User: The target is a DUF309 domain-containing protein from Archaea.
Target sequence: MGSRESASHFRISTQALEFNLFARDEAELEKRKKLLEEHGHKILSTKTLDMPPVAIGKAEALSEGINLFNEERFWESHEVLEGIWRVSGGSEREALQSLILTAAAFVHFQKGEPDICLSVLKRAMARIPLGSTPIPMDFAKLRHNVDSILSSGRIQLFEL
Starting nanobody, numbered sequentially along the chain: QVQLQESGGGLVQAGGSLRLSCAASGTTYDITKTGWYRQAPGKERELVAGINLLGSTNYADSVKSRFTISRDNAKNTVYLQMNSLKPEDTAVYYCAARTILSEGFDYWGQGTQVTVSS

The two are predicted to dock like this:
Amino acid sequence: MGSRESASHFRISTQALEFNLFARDEAELEKRKKLLEEHGHKILSTKTLDMPPVAIGKAEALSEGINLFNEERFWESHEVLEGIWRVSGGSEREALQSLILTAAAFVHFQKGEPDICLSVLKRAMARIPLGSTPIPMDFAKLRHNVDSILSSGRIQLFEL
Amino acid sequence: QVQLQESGGGLVQAGGSLRLSCAASGTTYDITKTGWYRQAPGKERELVAGINLLGSTNYADSVKSRFTISRDNAKNTVYLQMNSLKPEDTAVYYCAARTILSEGFDYWGQGTQVTVSS
């Protein structure tokens, strides 16, 4: 068990355990990585959470947001997608709202808050586009998956 | 709809400590970030500290190492522990919340006065 002072905000995905570590510099970060590896853990990825976002084009940001979602990194997906949403309008903006709400719902699921997850997914369902949008994503698939969760009450993570 | 209520302000001597509380009510599950802002007389409102849904924190340089933001999810309350207070920390302190799909901090408390005497 890692120290509660040095690790927080655990998230469990189908592929990995995620958590936040505080490290003041690169040397401390490498020391913490080595400790995890000495205890039999394989580090799949790391991200510095307190760095400013890198500026990227809207299409690249959308692809990144979807990829993060499919890696079950829902908070990061939510943050990237909101960045796009803030500079979007019309049907693009409405379509992004459904994705953002779905990601936020799954953050709550990962925190052990399934009732909140379902509540936020209900809001996502109301915003899933019924017609064409400029977002190159299968919104019919999204609608099917969210509807399945809401109809059954069973939360099952899915890919976009 | 989110409502925020600050408490814990007051008068304190330099070098002292105060703990501010920000109790949230309403649709609190929508909150993705809570922040403490302060405004001294004649100055613009400035961010002091923030905490997001994952518990990650950020601080203004002027308060780093002296102030600590924390959250109690069971009470829907965010705290600002202020240590080693200086007269320059004298201000009205506001709690603010950002929610899912908000363009910024849309919900604000009424503010609580902190006065640090020399």
């Amino acid at each position: 068990m890692g120290s509660r002072e040095s690790a927080s905000h655990f998230r469990i995905s189908t592929q990995a355990l995620e958590f936040n570590l505080f490290a003041r510099d690169e040397a401390e970060l490498e020391k913490r990585k080595k400790l995890l590896e000495e205890h039999g853990h394989k580090i799949l990825s790391t991200k510095t959470l307190d760095m400013p976002p890198v500026a990227i084009g809207k299409a690249e940001a959308l692809s990144e947001g979807i990829n993060l979602f499919n890696e079950e990194r829902f908070w990061e997906s939510h943050e990237v997608l909101e960045g796009i949403w803030r500079v979007s309008g019309g049907s693009e903006r409405e379509a992004l709202q459904s994705l953002i709400l779905t990601a936020a719902a799954f953050v709550h699921f990962q925190k052990g808050e399934p009732d909140i997850c379902l509540s936020v997914l209900k809001r996502a369902m109301a915003r899933i586009p019924l017609g064409s949008t400029p977002i190159p994503m299968d919104f019919a698939k999204l609608r099917h998956n969210v509807d399945s969760i809401l109809s059954s009450g069973r939360i099952q993570l899915f890919e976009l | 709809q989110v409502q925020l209520q600050e408490s814990g302000g007051g008068l304190v001597q330099a070098g002292g400590s105060l703990r501010l509380s920000c109790a949230a009510s309403g649709t609190t599950y929508d909150i993705t970030k809570t922040g403490w802002y302060r405004q001294a007389p004649g100055k613009e409102r400035e961010l002091v500290a923030g905490i997001n849904l994952l518990g990650s924190t950020n601080y203004a340089d002027s308060v780093k190492s002296r102030f600590t933001i924390s959250r109690d999810n069971a009470k829907n309350t965010v705290y600002l522990q202020m240590n080693s207070l200086k007269p320059e920390d004298t201000a009205v302190y506001y709690c603010a919340a950002r929610t899912i799909l908000s363009e910024g901090f849309d919900y604000w408390g009424q503010g609580t006065q902190v006065t640090v005497s020399s």

Reply: All structures and binding outcomes discussed here are computed predictions, with no measurements behind them.

User: What does D30F do in the nanobody's CDR1?

Reply: It scores far below the starting design, which stays the reference. D30 forms a salt bridge with the target's R123, and an uncharged phenylalanine cannot replace that pairing. The variant has no reliable docking arrangement, so the missing charge is a likely cause, though the added bulk could also matter.

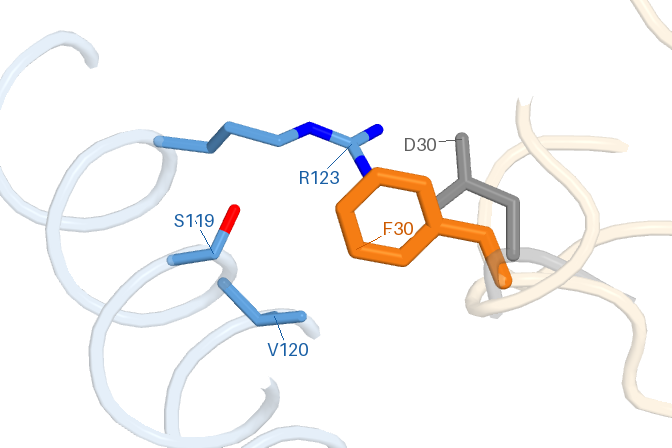
D30F is laid onto the earlier pose near the target's S119, V120 and R123, with the old side chain gray, the new one orange and target residues blue. Dashes in these pictures mark polar contacts in a single prediction; a bond that most other predictions lack is treated as absent in the text.

User: And Y29W, next door?

Reply: This variant scores below the reference. Y29 rests against the target's I116. Tryptophan keeps the aromatic character, but its larger double ring may fit that spot less well. Its placement on the target is too uncertain to tell.

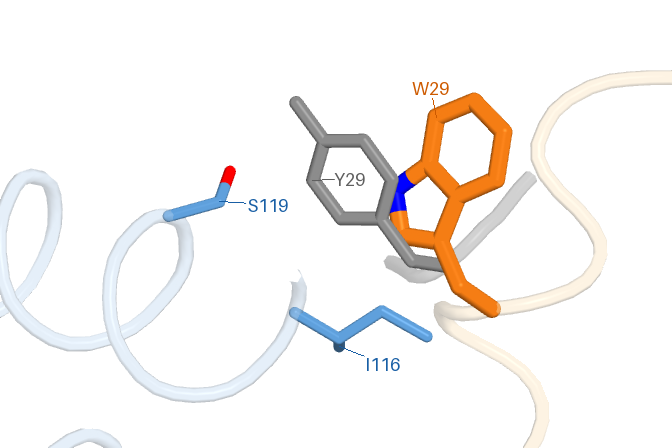
Y29W is shown with the target's I116 and S119.

User: How does L54I in CDR2 fare?

Reply: It scores above the reference and takes over that role. L54 lies against the target's W75 and makes a backbone hydrogen bond to the target's H9. I54 keeps the W75 contact without that bond, so the contacts do not explain the gain. Isolating the change to shape, since both side chains are hydrophobic and equal in size, suggests that branching closer to the backbone suits this position.

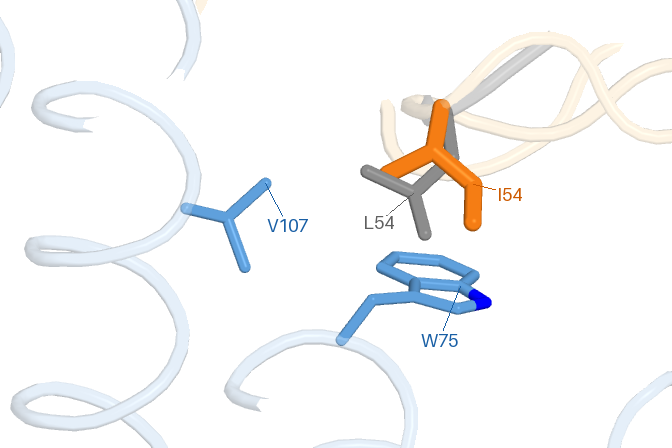
L54I is shown by the target's W75 and V107, with the old binder laid onto the new pose.

User: With I54 in place, what about N52G?

Reply: The result is far below the reference. N52 also sits against the target's W75, whose broad ring is a useful surface for neighboring side chains. Glycine removes the side chain and makes the loop more flexible. Either change could matter, but the variant cannot be placed with confidence.

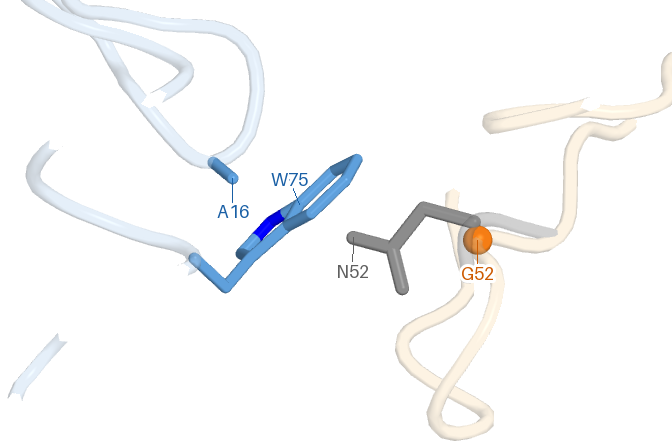
N52G is laid onto the earlier pose near the target's A16 and W75.

User: What happens with S102L in CDR3?

Reply: S102L scores far below the reference. The small, polar serine only grazes the target's E82 and W85. Leucine could in principle cover more of the tryptophan, yet no dependable binding arrangement emerges. The loop may have little room for a larger residue here.

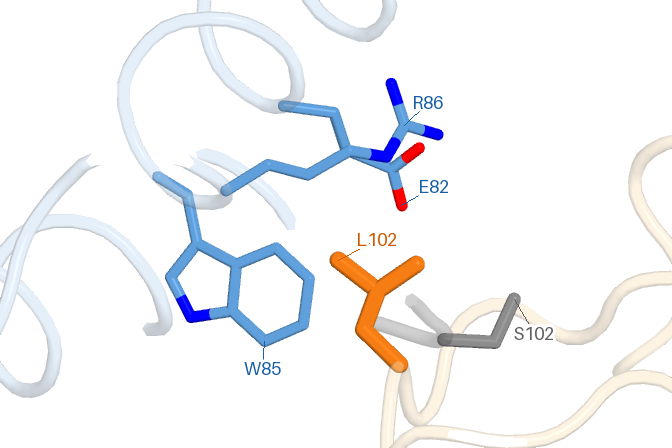
S102L is laid onto the earlier pose near the target's E82, W85 and R86.

User: And S102D?

Reply: That one scores below the reference. Aspartate makes the same light contact with the target's E82 and W85, while the binder's L101 gains a contact with the target's R127. A negative charge beside E82 may be unfavorable, as may the extra size, but the contacts show no clear cause.

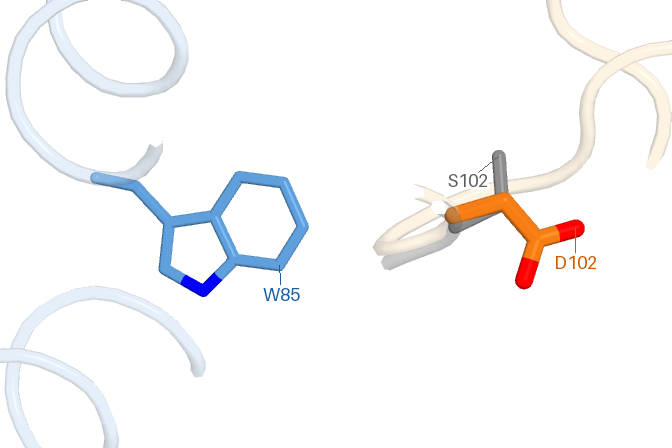
S102D is shown by the target's W85, with the old binder laid onto the new pose.

User: Back in CDR1, what does Y29T do?

Reply: It comes in below the reference. There, Y29 contacts the target's I116 and hydrogen-bonds to the target's H108 through a backbone interaction. T29 does neither, merely brushing the target's S119 and R123, and the nanobody docks differently. With both a smaller and a larger replacement scoring lower, tyrosine's size and shape appear well matched to the site.

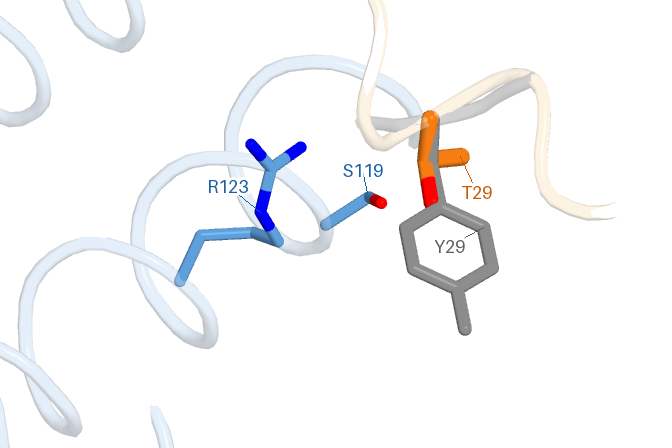
Y29T is shown by the target's S119 and R123, with the old binder laid onto the new pose.

User: How does S102V compare?

Reply: Valine also scores below the reference. Of serine's faint contacts with the target's E82 and W85, it keeps only the one with W85. The binder's L53 also loses its packing against the target's K111, and the binder's I100 loses the target's A104. The branched side chain may alter how the whole nanobody sits.

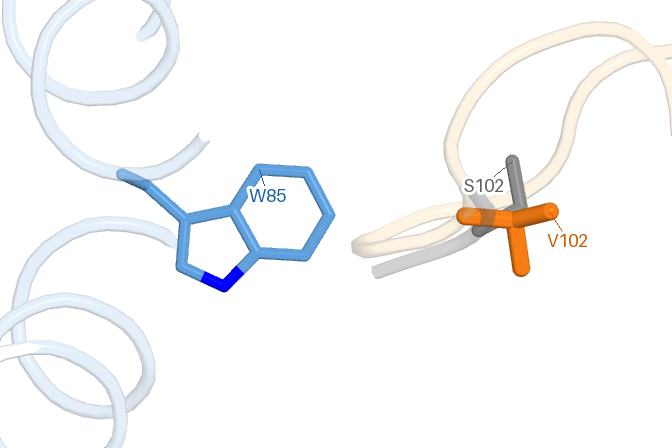
S102V is shown by the target's W85, with the old binder laid onto the new pose.

User: What about T32L in CDR1?

Reply: It falls far below the reference. T32 fits against the target's W75, whereas leucine only skims W75, H78 and E82. The binder's L53 loses the target's V107, and the binder's I100 loses A104. The framework's R71 moves away from the target's like-charged K111, but any relief is evidently not enough. The longer side chain probably disturbs a close fit.

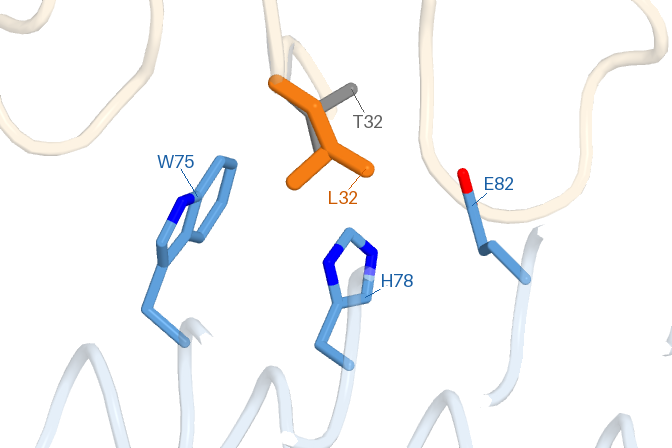
T32L is shown by the target's W75, H78 and E82, with the old binder laid onto the new pose.

User: And a positive charge in CDR3, with S102K?

Reply: The variant scores below the reference. Serine's light contacts with the target's E82 and W85 give way to equally light ones with W85 and the positively charged R86. Lysine forms no salt bridge with E82, and the binder's I100 again loses the target's A104. Hydrophobic, acidic and basic replacements all score lower, which points to serine's small size as the useful feature.

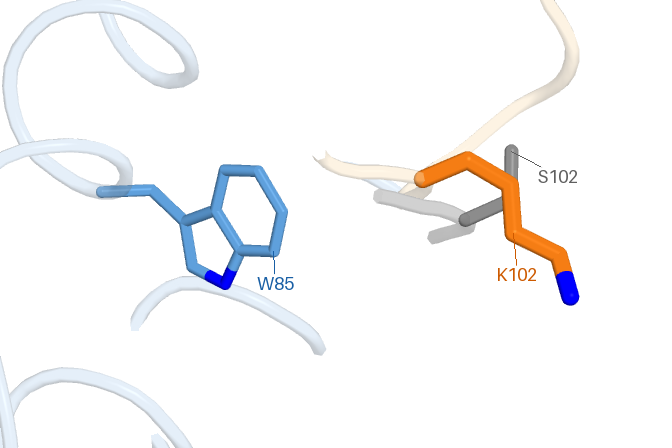
S102K is shown with the target's W85.

User: What does R98K do in the same loop?

Reply: It scores above the reference, so the design carrying L54I/R98K becomes the new one. R98 sits near the target's R86, a like charge, with no salt bridge to offset it. K98 is still near R86 but pairs with the target's E82. The binder's K33 also gains contact with the target's W75 and a salt bridge to E79. The slimmer lysine seems to let both positive groups reach this acidic stretch of helix.

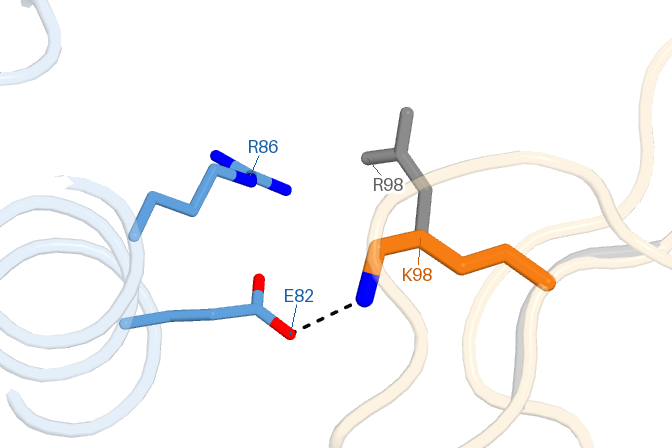
R98K is shown by the target's E82 and R86, with the old binder laid onto the new pose.

User: What if I54L now restores the original leucine?

Reply: The reversal scores far below the reference. Both residues contact the target's W75, and the variant even gains a backbone hydrogen bond from the binder's L101 to the target's E82, so the contacts leave the drop unexplained. Still, the predictions prefer I54 with either arginine or lysine at binder position 98.

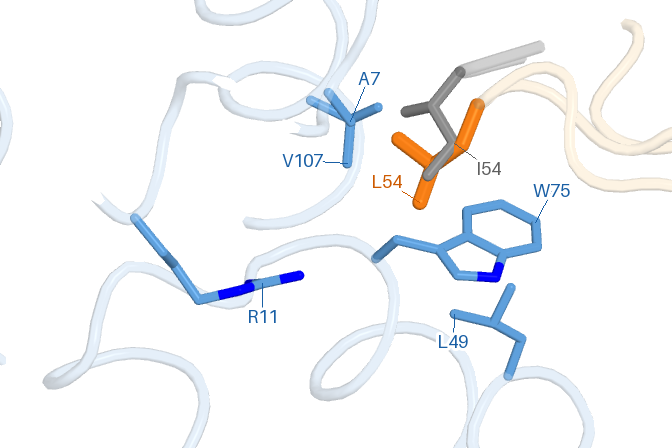
I54L is shown with the target's A7, R11, L49, W75 and V107.

User: How about N52K?

Reply: It lands far below the reference. N52's contact with the target's W75 is replaced by nothing trustworthy, because the variant's docking is uncertain. Since both glycine and the long, charged lysine do poorly, the site plausibly needs a compact side chain like asparagine's.

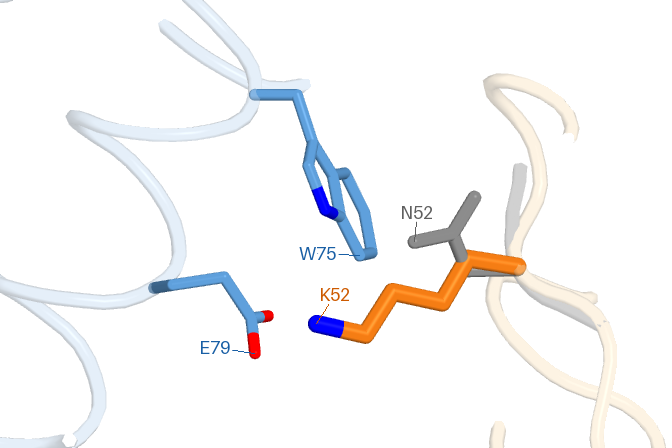
N52K is laid onto the earlier pose near the target's W75 and E79.

User: What comes of L101F in the binder's CDR3?

Reply: This mutation scores far below the reference. Like leucine, phenylalanine contacts the target's W85, Q97, I100 and L101. The losses are elsewhere: the binder's K33, L53 and I100 lose their packing against the target's W75, K111 and A104, respectively. The larger, rigid ring may hold its own site at the cost of the surrounding fit.

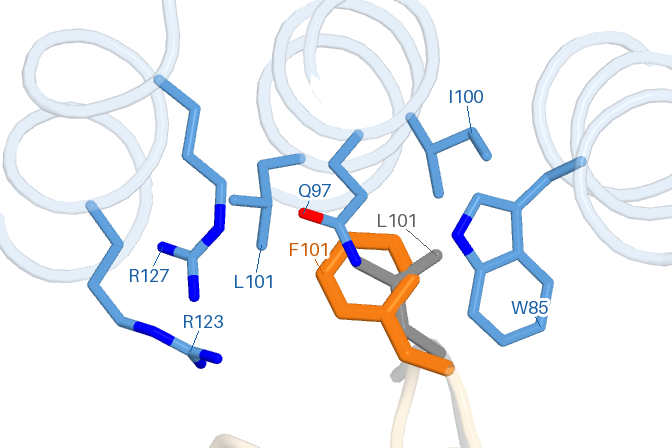
L101F is shown by the target's W85, Q97, I100, L101, R123 and R127, with the old binder laid onto the new pose.

User: How does S102D do now that K98 is present?

Reply: Here it scores far below the reference. Aspartate, like serine, only grazes the target's E82 and W85. The binder's K33, however, loses the target's W75 and comes near the like-charged R86. The binder's I54 gains contact with the target's R11 and a backbone hydrogen bond to N20, which do not make up the difference. Again, a larger residue here seems to unsettle other positions.

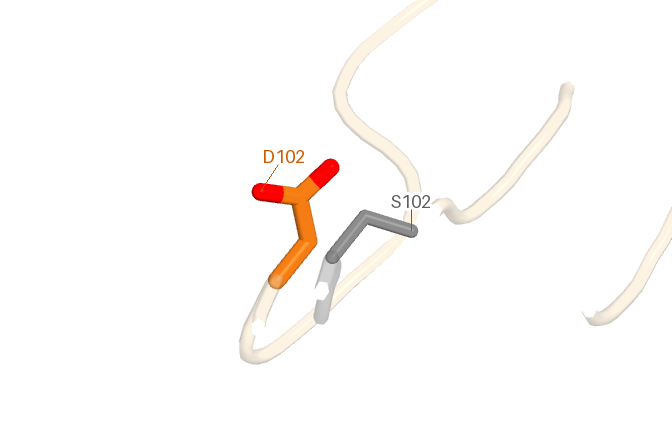
S102D is shown with no target residue close enough to be drawn.

User: And I100T in the binder?

Reply: Threonine scores far below the reference. Isoleucine nestles against the target's L101, A104 and V120, a hydrophobic patch. The smaller, more polar T100 makes only glancing contacts with the target's H78, E82, I100, L101 and A104. The nanobody shifts, and its K33 loses both W75 and the E79 salt bridge. This suggests that isoleucine helps anchor the whole arrangement.

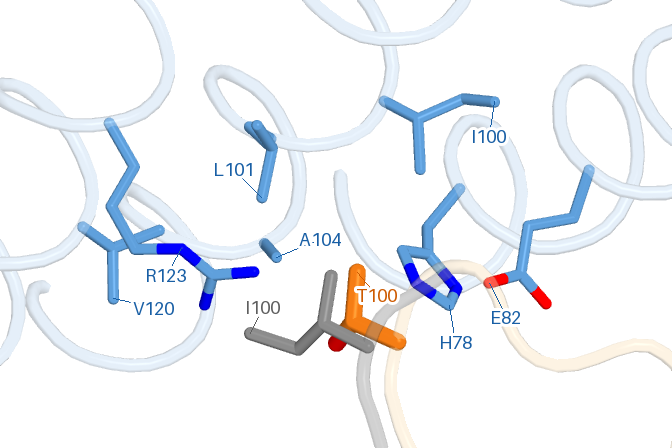
I100T is shown with the target's H78, E82, I100, L101, A104, V120 and R123.

User: What about T32E?

Reply: It scores far below the reference. T32 lies against the target's W75, and with glutamate there is no credible placement to inspect. Leucine and glutamate differ chemically but are both longer than threonine, so limited space is a reasonable inference.

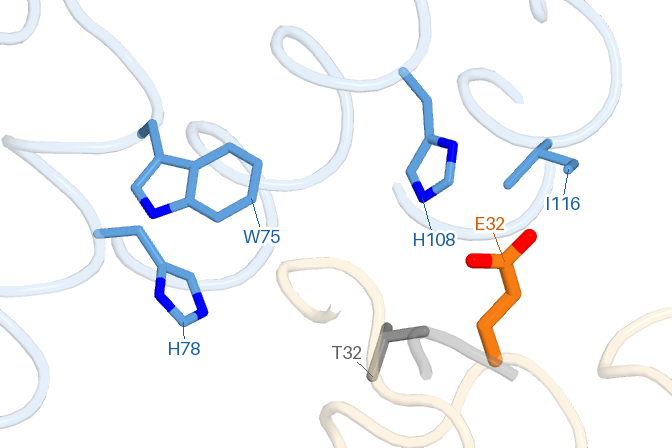
T32E is shown with the target's W75, H78, H108 and I116.

User: Which design is best overall, and what does this target want from a binder?

Reply: The best carries L54I/R98K and scores far above the starting design, with moderate confidence in its predicted interface.
Final sequence: QVQLQESGGGLVQAGGSLRLSCAASGTTYDITKTGWYRQAPGKERELVAGINLIGSTNYADSVKSRFTISRDNAKNTVYLQMNSLKPEDTAVYYCAAKTILSEGFDYWGQGTQVTVSS

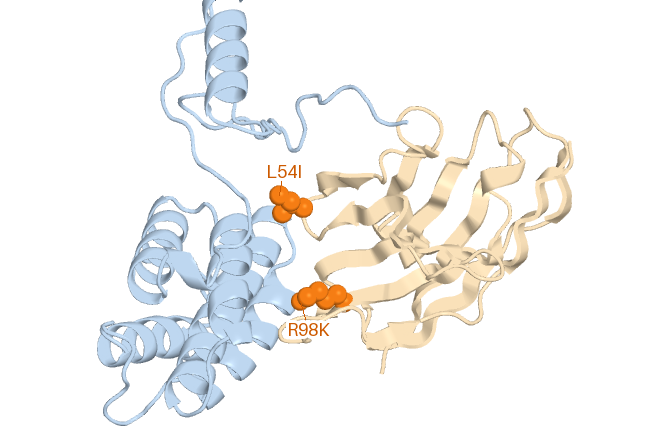
The final complex shows the target in pale blue and the binder in pale orange, with side chains that differ from the start as orange spheres.

The predictions favor a close fit around the target's W75, made by the binder's T32, K33, N52, L53 and I54. Short side chains suit positions 32 and 52, and isoleucine is preferred to leucine at 54. In CDR3, they favor aliphatic residues: the binder's I100 on the target's L101, A104 and V120, and the binder's L101 beside the target's W85 and I100. Tyrosine suits binder position 29, against the target's I116.

Complementary charges complete the modelled interface, with the binder's D30, K33, K98 and E103 pairing with the target's R123, E79, E82 and R93. The binder's K33, L53 and E103 are never mutated, so their roles rest on contacts alone.

The predictions disfavor replacing D30 with a bulky neutral residue, lengthening binder position 32, making 100 smaller and polar, or putting a ring at 101. They also favor keeping serine at 102, where every larger replacement tried scores lower even though serine itself makes little contact.